# Substitutions in a minibinder against a UspA domain protein

The target is a UspA domain protein.

Target sequence: MYKRILIPTDGSDVAEAAIEQAVDLAAKYDAELHALYVVDTDAVAYGLGTEQVDRLKQGKFGEMTELREEAESATRFVHELAEEHGVDVVEHHAGGQPHQVIASHAEDNDIDLIVMGSHGRAGVRRALLGSVTERTLRSTHTPVLVVDYQDVE

Starting binder sequence: EPAFYFDLDDNGRIEASSNNGFKVVVIDLRDGKAVVFYLDKNNEPHYKRFDSIEEALEAVEEILKAQ

Folding the sequences together gives this model.
């Protein structure tokens, strides 16, 4: 029985289908939905000091207004959709290598299911997982649901 | 060690491996069907198709209990 479902988001539009599925499942199982906004510190750490990087890893965005606003926007969609379905949301912000942050969060919070999107490329014979999804699958024993898999040519 | 990737062309095959042993992946297919893939404790791959995500998730519960 699934009681704690994790939906990681980085604010990209690829995540919307995964969020919709996660909310639907959380409503069905009467589960708590964990919304995790992950900052890839390798992608944003260029030009930052060691203390600023450490604060990002702790989810302490401080005066980084644009990053904070992206986090709030990304999780606001989860909250709005969850409210429509009567789903309880626990919000988390963290930084690091996304696949490691997701795997650690799942372990630390006893997550029963991780819901993630896939990145199919138009014009290829098969869809390939996005690197975060593939690396997360390699990094955790928690079951992973890959949403909206698309077999394209 | 086999790479962990999805290859669902005409053959509908999924290949995966893990350095961490036991793994379970559920693949949501766009037609409402799903596939469960898992590596058991002996790193042996198993997969099965299901008519819904809900049926797949019920199967995952049974797989987890058996571990």
């Amino acid at each position: 029985m699934y009681k704690r479902i994790l939906i990681p988001t980085d604010g990209s539009d690829v995540a919307e289908a995964a969020i919709e599925q996660a909310v639907d499942l959380a409503a069905k199982y009467d589960a708590e939905l964990h919304a995790l906004y992950v900052v890839d510190t390798d992608a944003v750490a260029y030009g930052l000091g060691t203390e600023q990087v450490d604060r990002l890893k702790q989810g302490k965005f401080g005066e980084m207004t644009e990053l904070r606003e992206e986090a709030e926007s990304a999780t606001r969609f989860v909250h709005e959709l969850a409210e429509e379905h009567g789903v309880d949301v626990v919000e988390h912000h963290a930084g690091g290598q996304p696949h490691q942050v997701i795997a650690s969060h799942a372990e630390d919070n006893d997550i029963d299911l991780i819901v993630m999107g896939s990145h199919g490329r138009a014009g290829v014979r098969r869809a390939l997982l996005g690197s975060v999804t593939e690396r997360t699958l390699r990094s955790t024993h928690t079951p992973v649901l890959v949403v909206d898999y698309q077999d394209v040519e | 060690e086999p790479a962990f990737y999805f290859d669902l062309d005409d053959n509908g095959r999924i290949e995966a491996s893990s350095n961490n042993g036991f793994k379970v992946v559920v693949i949501d297919l766009r037609d409402g069907k799903a596939v469960v893939f898992y590596l058991d404790k002996n790193n042996e791959p198993h997969y099965k198709r299901f008519d819904s995500i809900e049926e797949a998730l019920e199967a995952v519960e049974e797989i987890l209990k058996a571990q």

All structures and effects described here are computed predictions, and none has been confirmed by experiment.

## The binder's first strand and nearby positions

The first mutant combines F to T at position 4, L to I at position 8 and L to F at position 29. Its predicted annotation is affinity-neutral. T4 gives up the phenylalanine's contact with target L137 but keeps R138, adding a hydrogen bond through its own backbone. I8 gains a backbone hydrogen bond to target Y149, and F29 meets that ring more fully than leucine does. Gains and losses may cancel, and the starting design remains the running best.

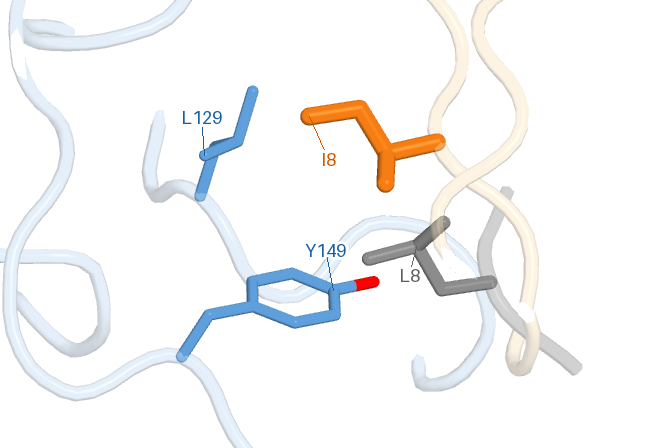
L to I at binder position 8 near target L129 and Y149, with the old side chain gray, the new one orange and target residues blue. Only one of the repeated predictions is pictured each time, with dashes for its possible hydrogen bonds; the description keeps to bonds found in a majority of the models.

With V to R at position 25, the binder is expected to bind far less tightly. V25 lies in the binder's first strand, against target L137, whereas the mutant yields no reliable bound arrangement. A long, charged side chain probably cannot be accommodated on this nonpolar surface.

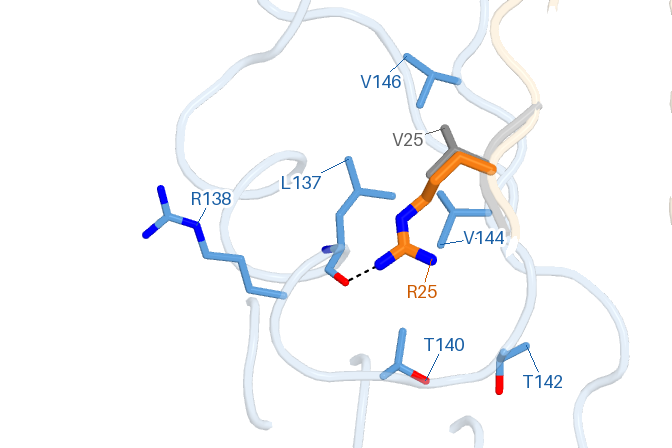
V to R at binder position 25, with target L137, R138, V144 and V146.

When L to I at position 8, L to Q at position 29 and V to I at position 60 are present together, the binder's hold is predicted to loosen. Neither I8 nor Q29 stays in touch with the target, so both positions lose Y149, while I60 retains target P143. Because I8 also occurs in the neutral first mutant, it is unlikely to explain the decline alone.

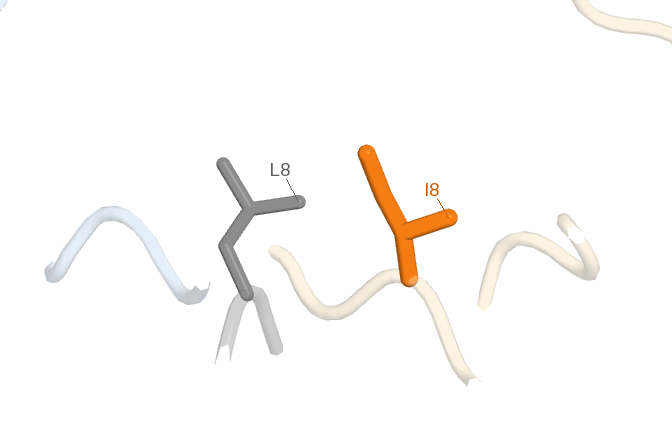
L to I at binder position 8, with no target residue near enough to draw.

In the model, a mutant with F to Y at position 6, S to N at position 18 and I to A at position 27 seems to bind much less strongly than the running best. It cannot be placed on the target with confidence. Originally, F6 touches target L129 and L137, S18 grazes R138, and I27 covers V146 and Y149. A hydroxyl among leucines or the shortened side chain at 27 could be responsible, but the effects cannot be separated.

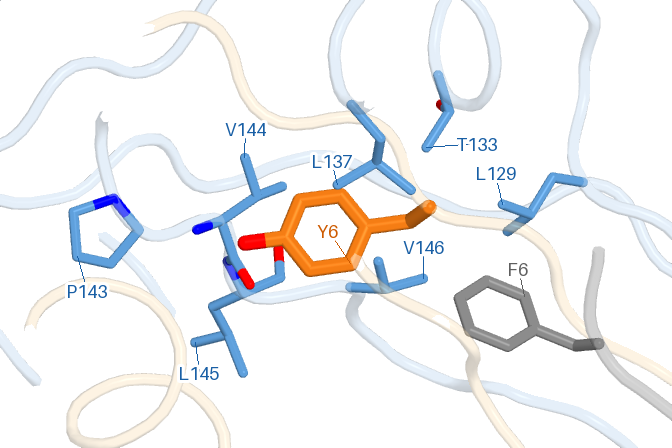
F to Y at binder position 6, overlaid on the earlier pose beside target L129, T133 and L137.

The substitution modeled next is V to M at position 25, and it appears to impair binding. Methionine keeps target L137 and reaches V146, but binder I27 loses V146 and binder K23 loses its contacts with R138. Taken with the arginine result, this suggests that the site suits a compact nonpolar residue and that longer ones disturb their neighbors.

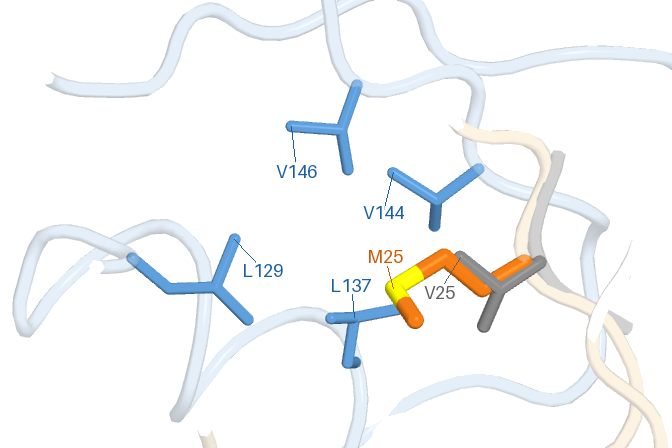
V to M at binder position 25, with target L129, L137, V144 and V146.

Due to V to Y at position 26, the predicted interaction is severely undermined. V26 forms backbone hydrogen bonds with target V144 and V146, pairing the two strands, and rests its side chain on L145. In the mutant the binder shifts, and Y26 only brushes target A127 and V146. The ring is probably too bulky for the space beside the paired strands.

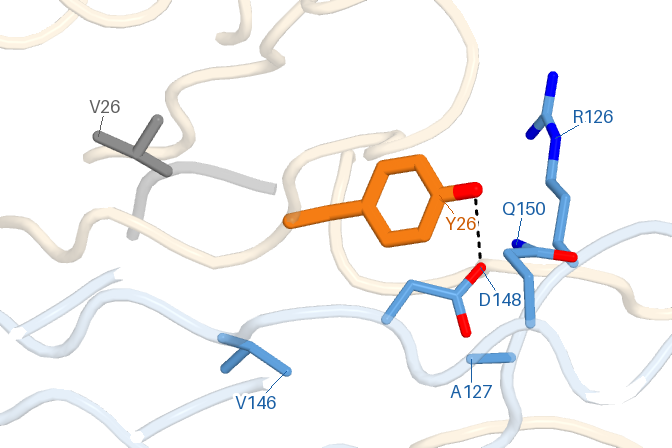
V to Y at binder position 26, with target R126, A127, V146 and D148.

## The binder's helix, strand and loops

The next mutant carries S to T at position 17, I to F at position 27 and E to Y at position 54. Its predicted annotation is affinity-enhancing. Position 17 has no stable contact either way. F27 adds target L129 to V146 and Y149. On the binder's helix, Y54 trades a salt bridge to target K28 for packing against both K28 and L25. The rings plausibly bury more nonpolar surface, although no single substitution can be credited. All three are carried into the new running best.

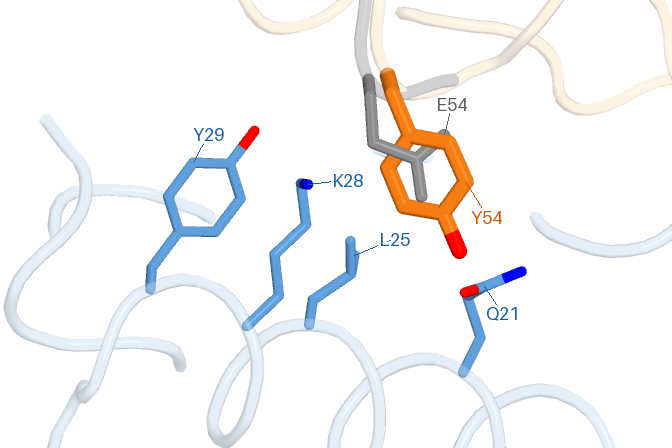
E to Y at binder position 54, with target Q21, L25, K28 and Y29.

With I to V at position 14, the binder is expected to bind about as tightly as before. Neither residue makes a lasting target contact from this loop, so removing a methyl group probably matters little. The running best keeps I14.

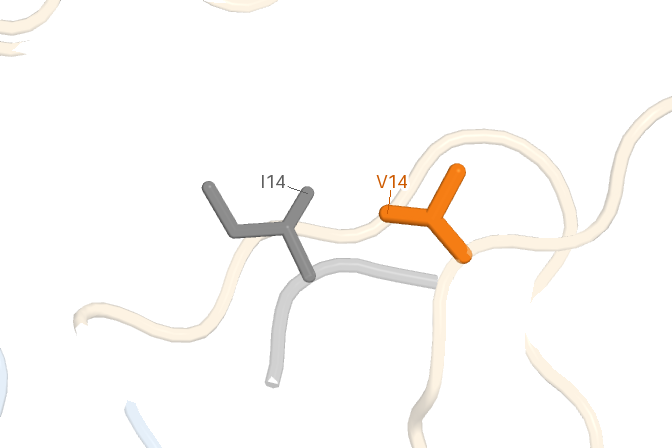
I to V at binder position 14, with no target residue within drawing range.

Given K to R at position 23, F to I at position 27 and D to L at position 28, the binder's grip is predicted to stay much the same. R23 preserves hydrogen bonds to the backbone of target R138 and T140 and adds others to L137 and H141. I27 keeps target V146 but loses L129 and Y149. L28 touches target Q21 instead of hydrogen bonding to it, and loses the backbone link to Y149. The arginine may offset these losses, but the set is not retained.

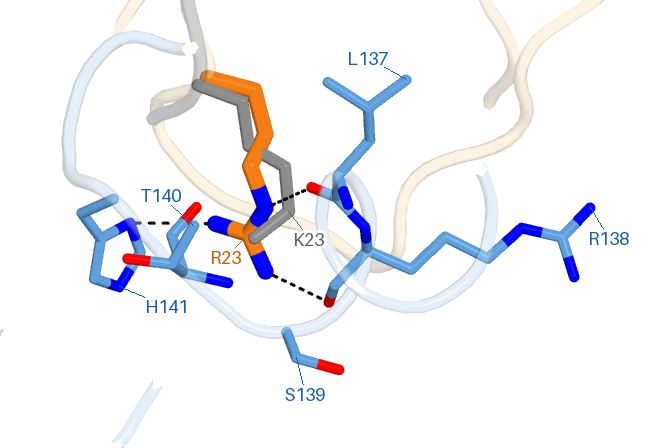
K to R at binder position 23, with target residues L137 through H141.

The mutant with Y to D at position 54 seems, by prediction, to bind far less strongly than the running best. Aspartate restores a salt bridge to target K28 but abandons L25, and neighboring binder I53 loses target Q21. An exposed charge pair is apparently a poor replacement for a broad ring lying along the target helix.

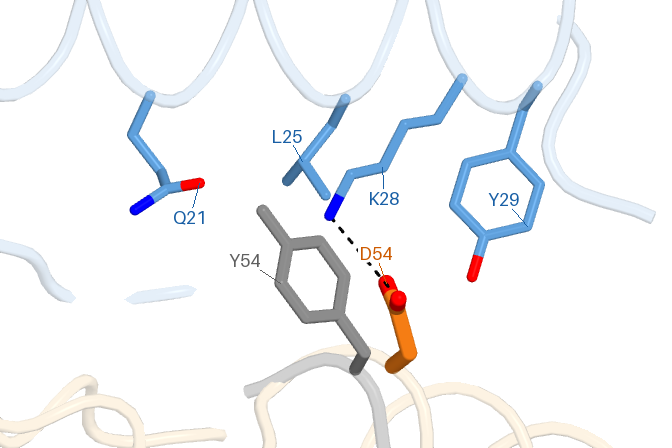
Y to D at binder position 54, with target Q21, L25, K28 and Y29.

Modeled together, K to E at position 23, V to A at position 24 and Y to Q at position 54 appear to impair binding greatly. E23 touches only target H141; unlike lysine, its carboxylate cannot donate hydrogen bonds to the backbone carbonyls of R138 and T140. A24 keeps its backbone bond to target V144 but no longer reaches P143. Q54 retains target K28 and loses L25. Any of these changes could contribute.

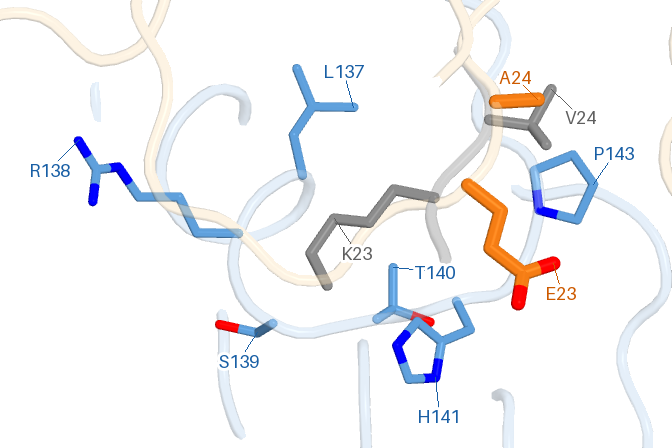
K to E at binder position 23 and V to A at position 24, with target R138, T140, H141 and P143.

Due to G to R at position 21, the computed interaction is reinforced. Glycine makes no consistent contact, whereas R21 lies along target S139, T140 and H141 and hydrogen bonds through its backbone to R138 and H141. Binder F22 and K23 rearrange, giving up bonds to H141 and R138 while settling against L137 and H141, respectively. With no salt bridge seen, the benefit may come from loop fit more than charge. This mutant becomes the running best.

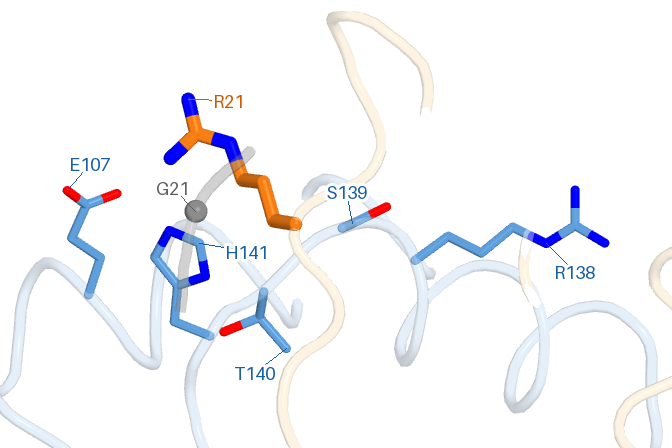
G to R at binder position 21, with target E107, R138, S139, T140 and H141.

## The paired strands

The predicted annotation for F to V at position 27 is affinity-reducing. F27 spans target V146 and Y149, but valine scarcely reaches V146, and binder D28 and L29 also lose contacts with Y149. This position seems to need a fairly large nonpolar side chain, which may in turn steady the end of the strand.

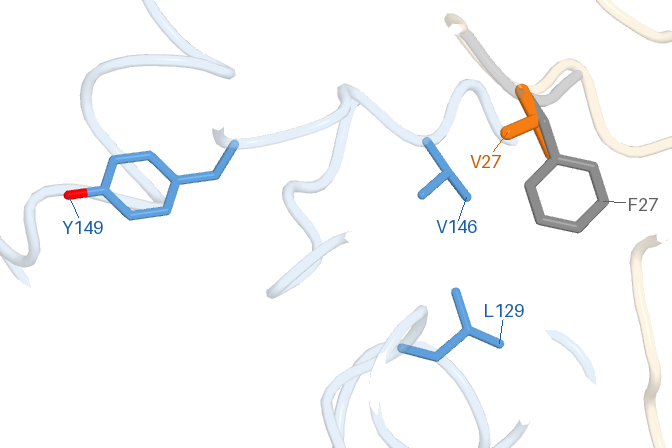
F to V at binder position 27, with target L129, V146 and Y149.

With V to Y at position 26, now on the current running best, the binder is expected to bind much less tightly. Y26 leaves target L145 for A127, V146 and D148, hydrogen bonding to the last. Binder V25 and F27 take over the backbone pairing, suggesting a slipped strand register, and R21 loses most of its hold on the target loop. The new bonds do not appear to repay the displacement.

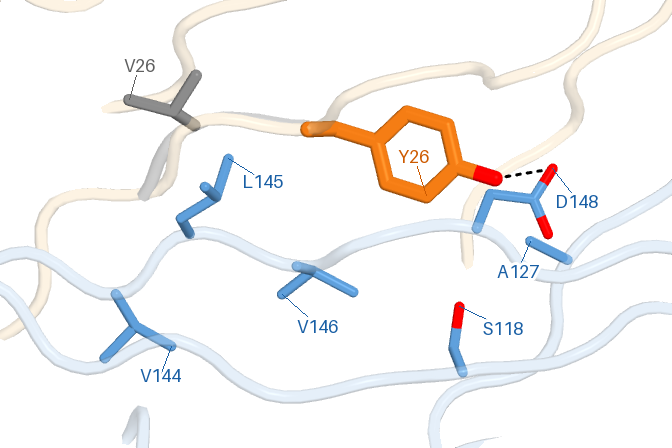
V to Y at binder position 26, with target A127, V144, L145, V146 and D148.

When D to L at position 28 is present alone, the binder's hold is predicted to be essentially unchanged. Leucine exchanges contact with target V147 for Q21, while the backbone bonds to V146, D148 and Y149 persist. This position probably contributes mainly through its main chain. D28 stays in the running best.

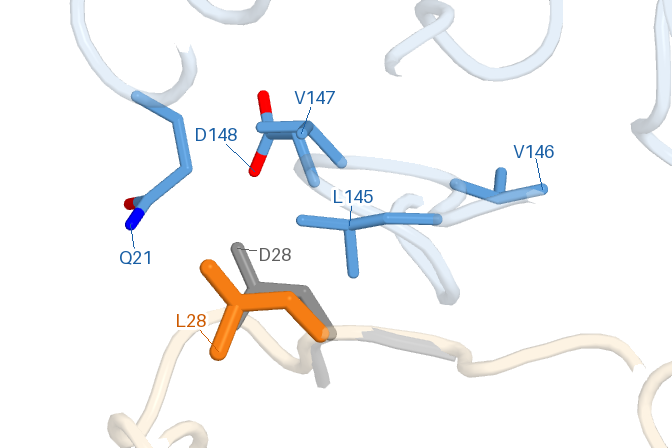
D to L at binder position 28, with target Q21 and residues L145 through D148.

## The helix face and the binder's loops

In the model, the mutant with L to F at position 57 seems to bind less strongly than the running best. L57 sits among target Y2, L25 and L113, with its backbone hydrogen bonded to Y2. Phenylalanine keeps all of these and adds L145, so the contacts do not readily explain the decline. The rigid ring may fit the pocket less comfortably.

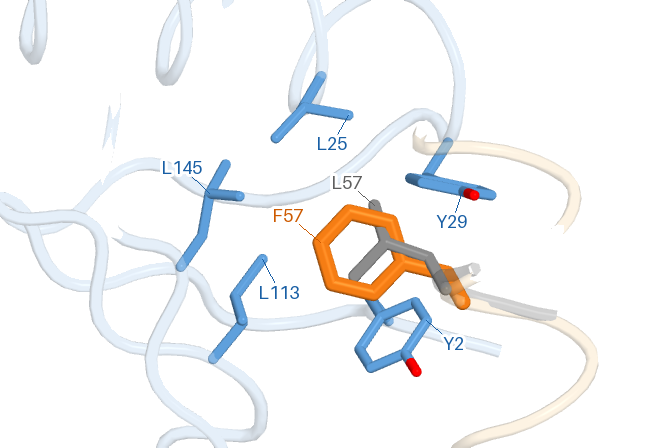
L to F at binder position 57, with target Y2, L25, L113 and L145.

The modeled substitution N to D at position 11 appears to leave binding largely unaffected. This loop position has no persistent target contact with either residue, so the added charge likely goes unfelt. It is not carried forward.

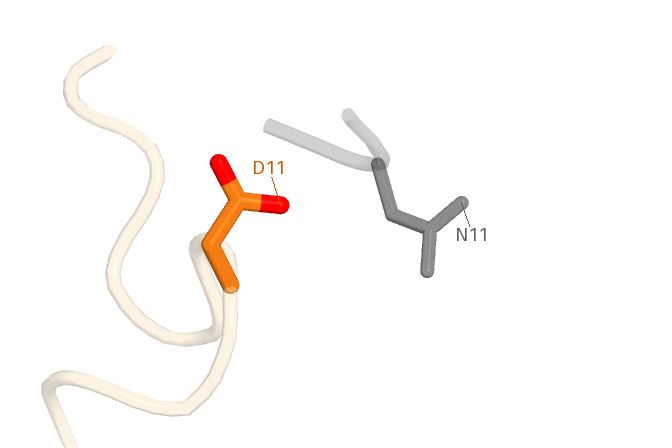
N to D at binder position 11, with no target residue close enough to show.

Due to L to S at position 57, the predicted interaction is greatly weakened. Serine maintains its contacts with target Y2 and touches Y29, but loses L25 and L113. A small polar group presumably leaves this hydrophobic pocket underfilled. Given the phenylalanine result, leucine looks well matched in both size and shape.

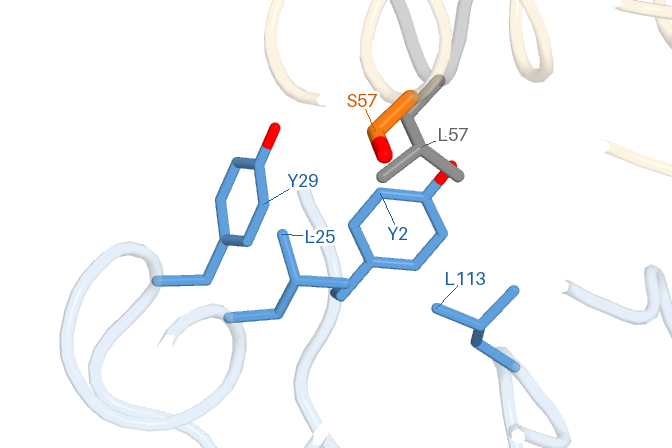
L to S at binder position 57, with target Y2, L25, Y29 and L113.

For R to Y at position 21, the predicted annotation is affinity-reducing. Tyrosine lies against target R138 and S139, but the contacts with T140 and H141 disappear along with the backbone hydrogen bonds. Bulk alone seems insufficient, and arginine's flexible chain may follow this loop better.

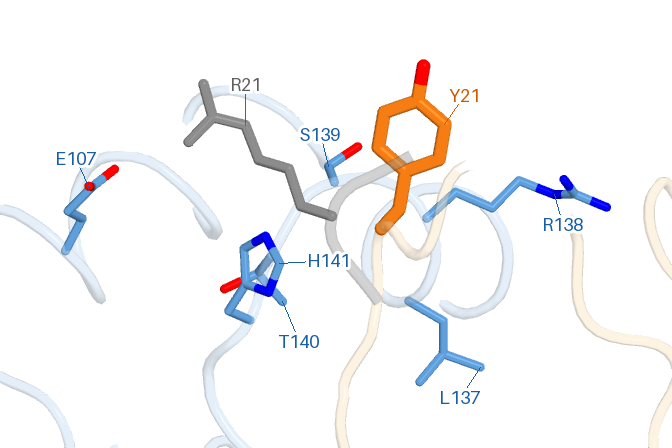
R to Y at binder position 21, with target E107 and residues L137 through H141.

## What the target asks of a binder

The best design overall carries T17, R21, F27 and Y54. It has a confidently modeled interface and is predicted to bind more strongly than the starting design.

Final binder sequence: EPAFYFDLDDNGRIEATSNNRFKVVVFDLRDGKAVVFYLDKNNEPHYKRFDSIYEALEAVEEILKAQ

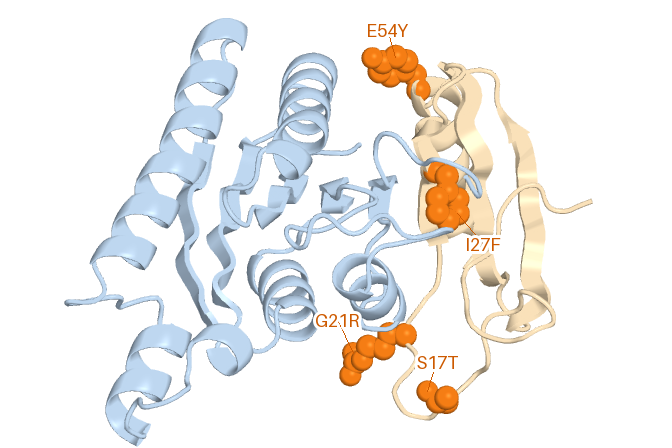
The final complex, with the target pale blue, the binder pale orange and side chains that differ from the start as orange spheres.

The predictions favor a binder strand that pairs with target V144 through Y149, using the backbone at positions 26 and 28. They favor compact valines at binder positions 25 and 26, against target L137 and L145, and a larger hydrophobic residue such as phenylalanine at 27, over V146 and Y149. On the binder's helix, they favor leucine at 57, among target Y2, L25 and L113, and tyrosine at 54, across L25 and K28. Arginine is preferred at binder position 21, along the target's S139 to H141 loop. Lysine or arginine appears acceptable at 23, although that evidence comes from combined substitutions.

The predictions argue against long or charged side chains at binder position 25, tyrosine at 21 or 26, valine at 27, aspartate at 54, and either serine or phenylalanine at 57. Positions 11, 14 and 28 tolerate the substitutions tried. Throughout, added contacts seem to help only when the strand pairing and surrounding fit are preserved.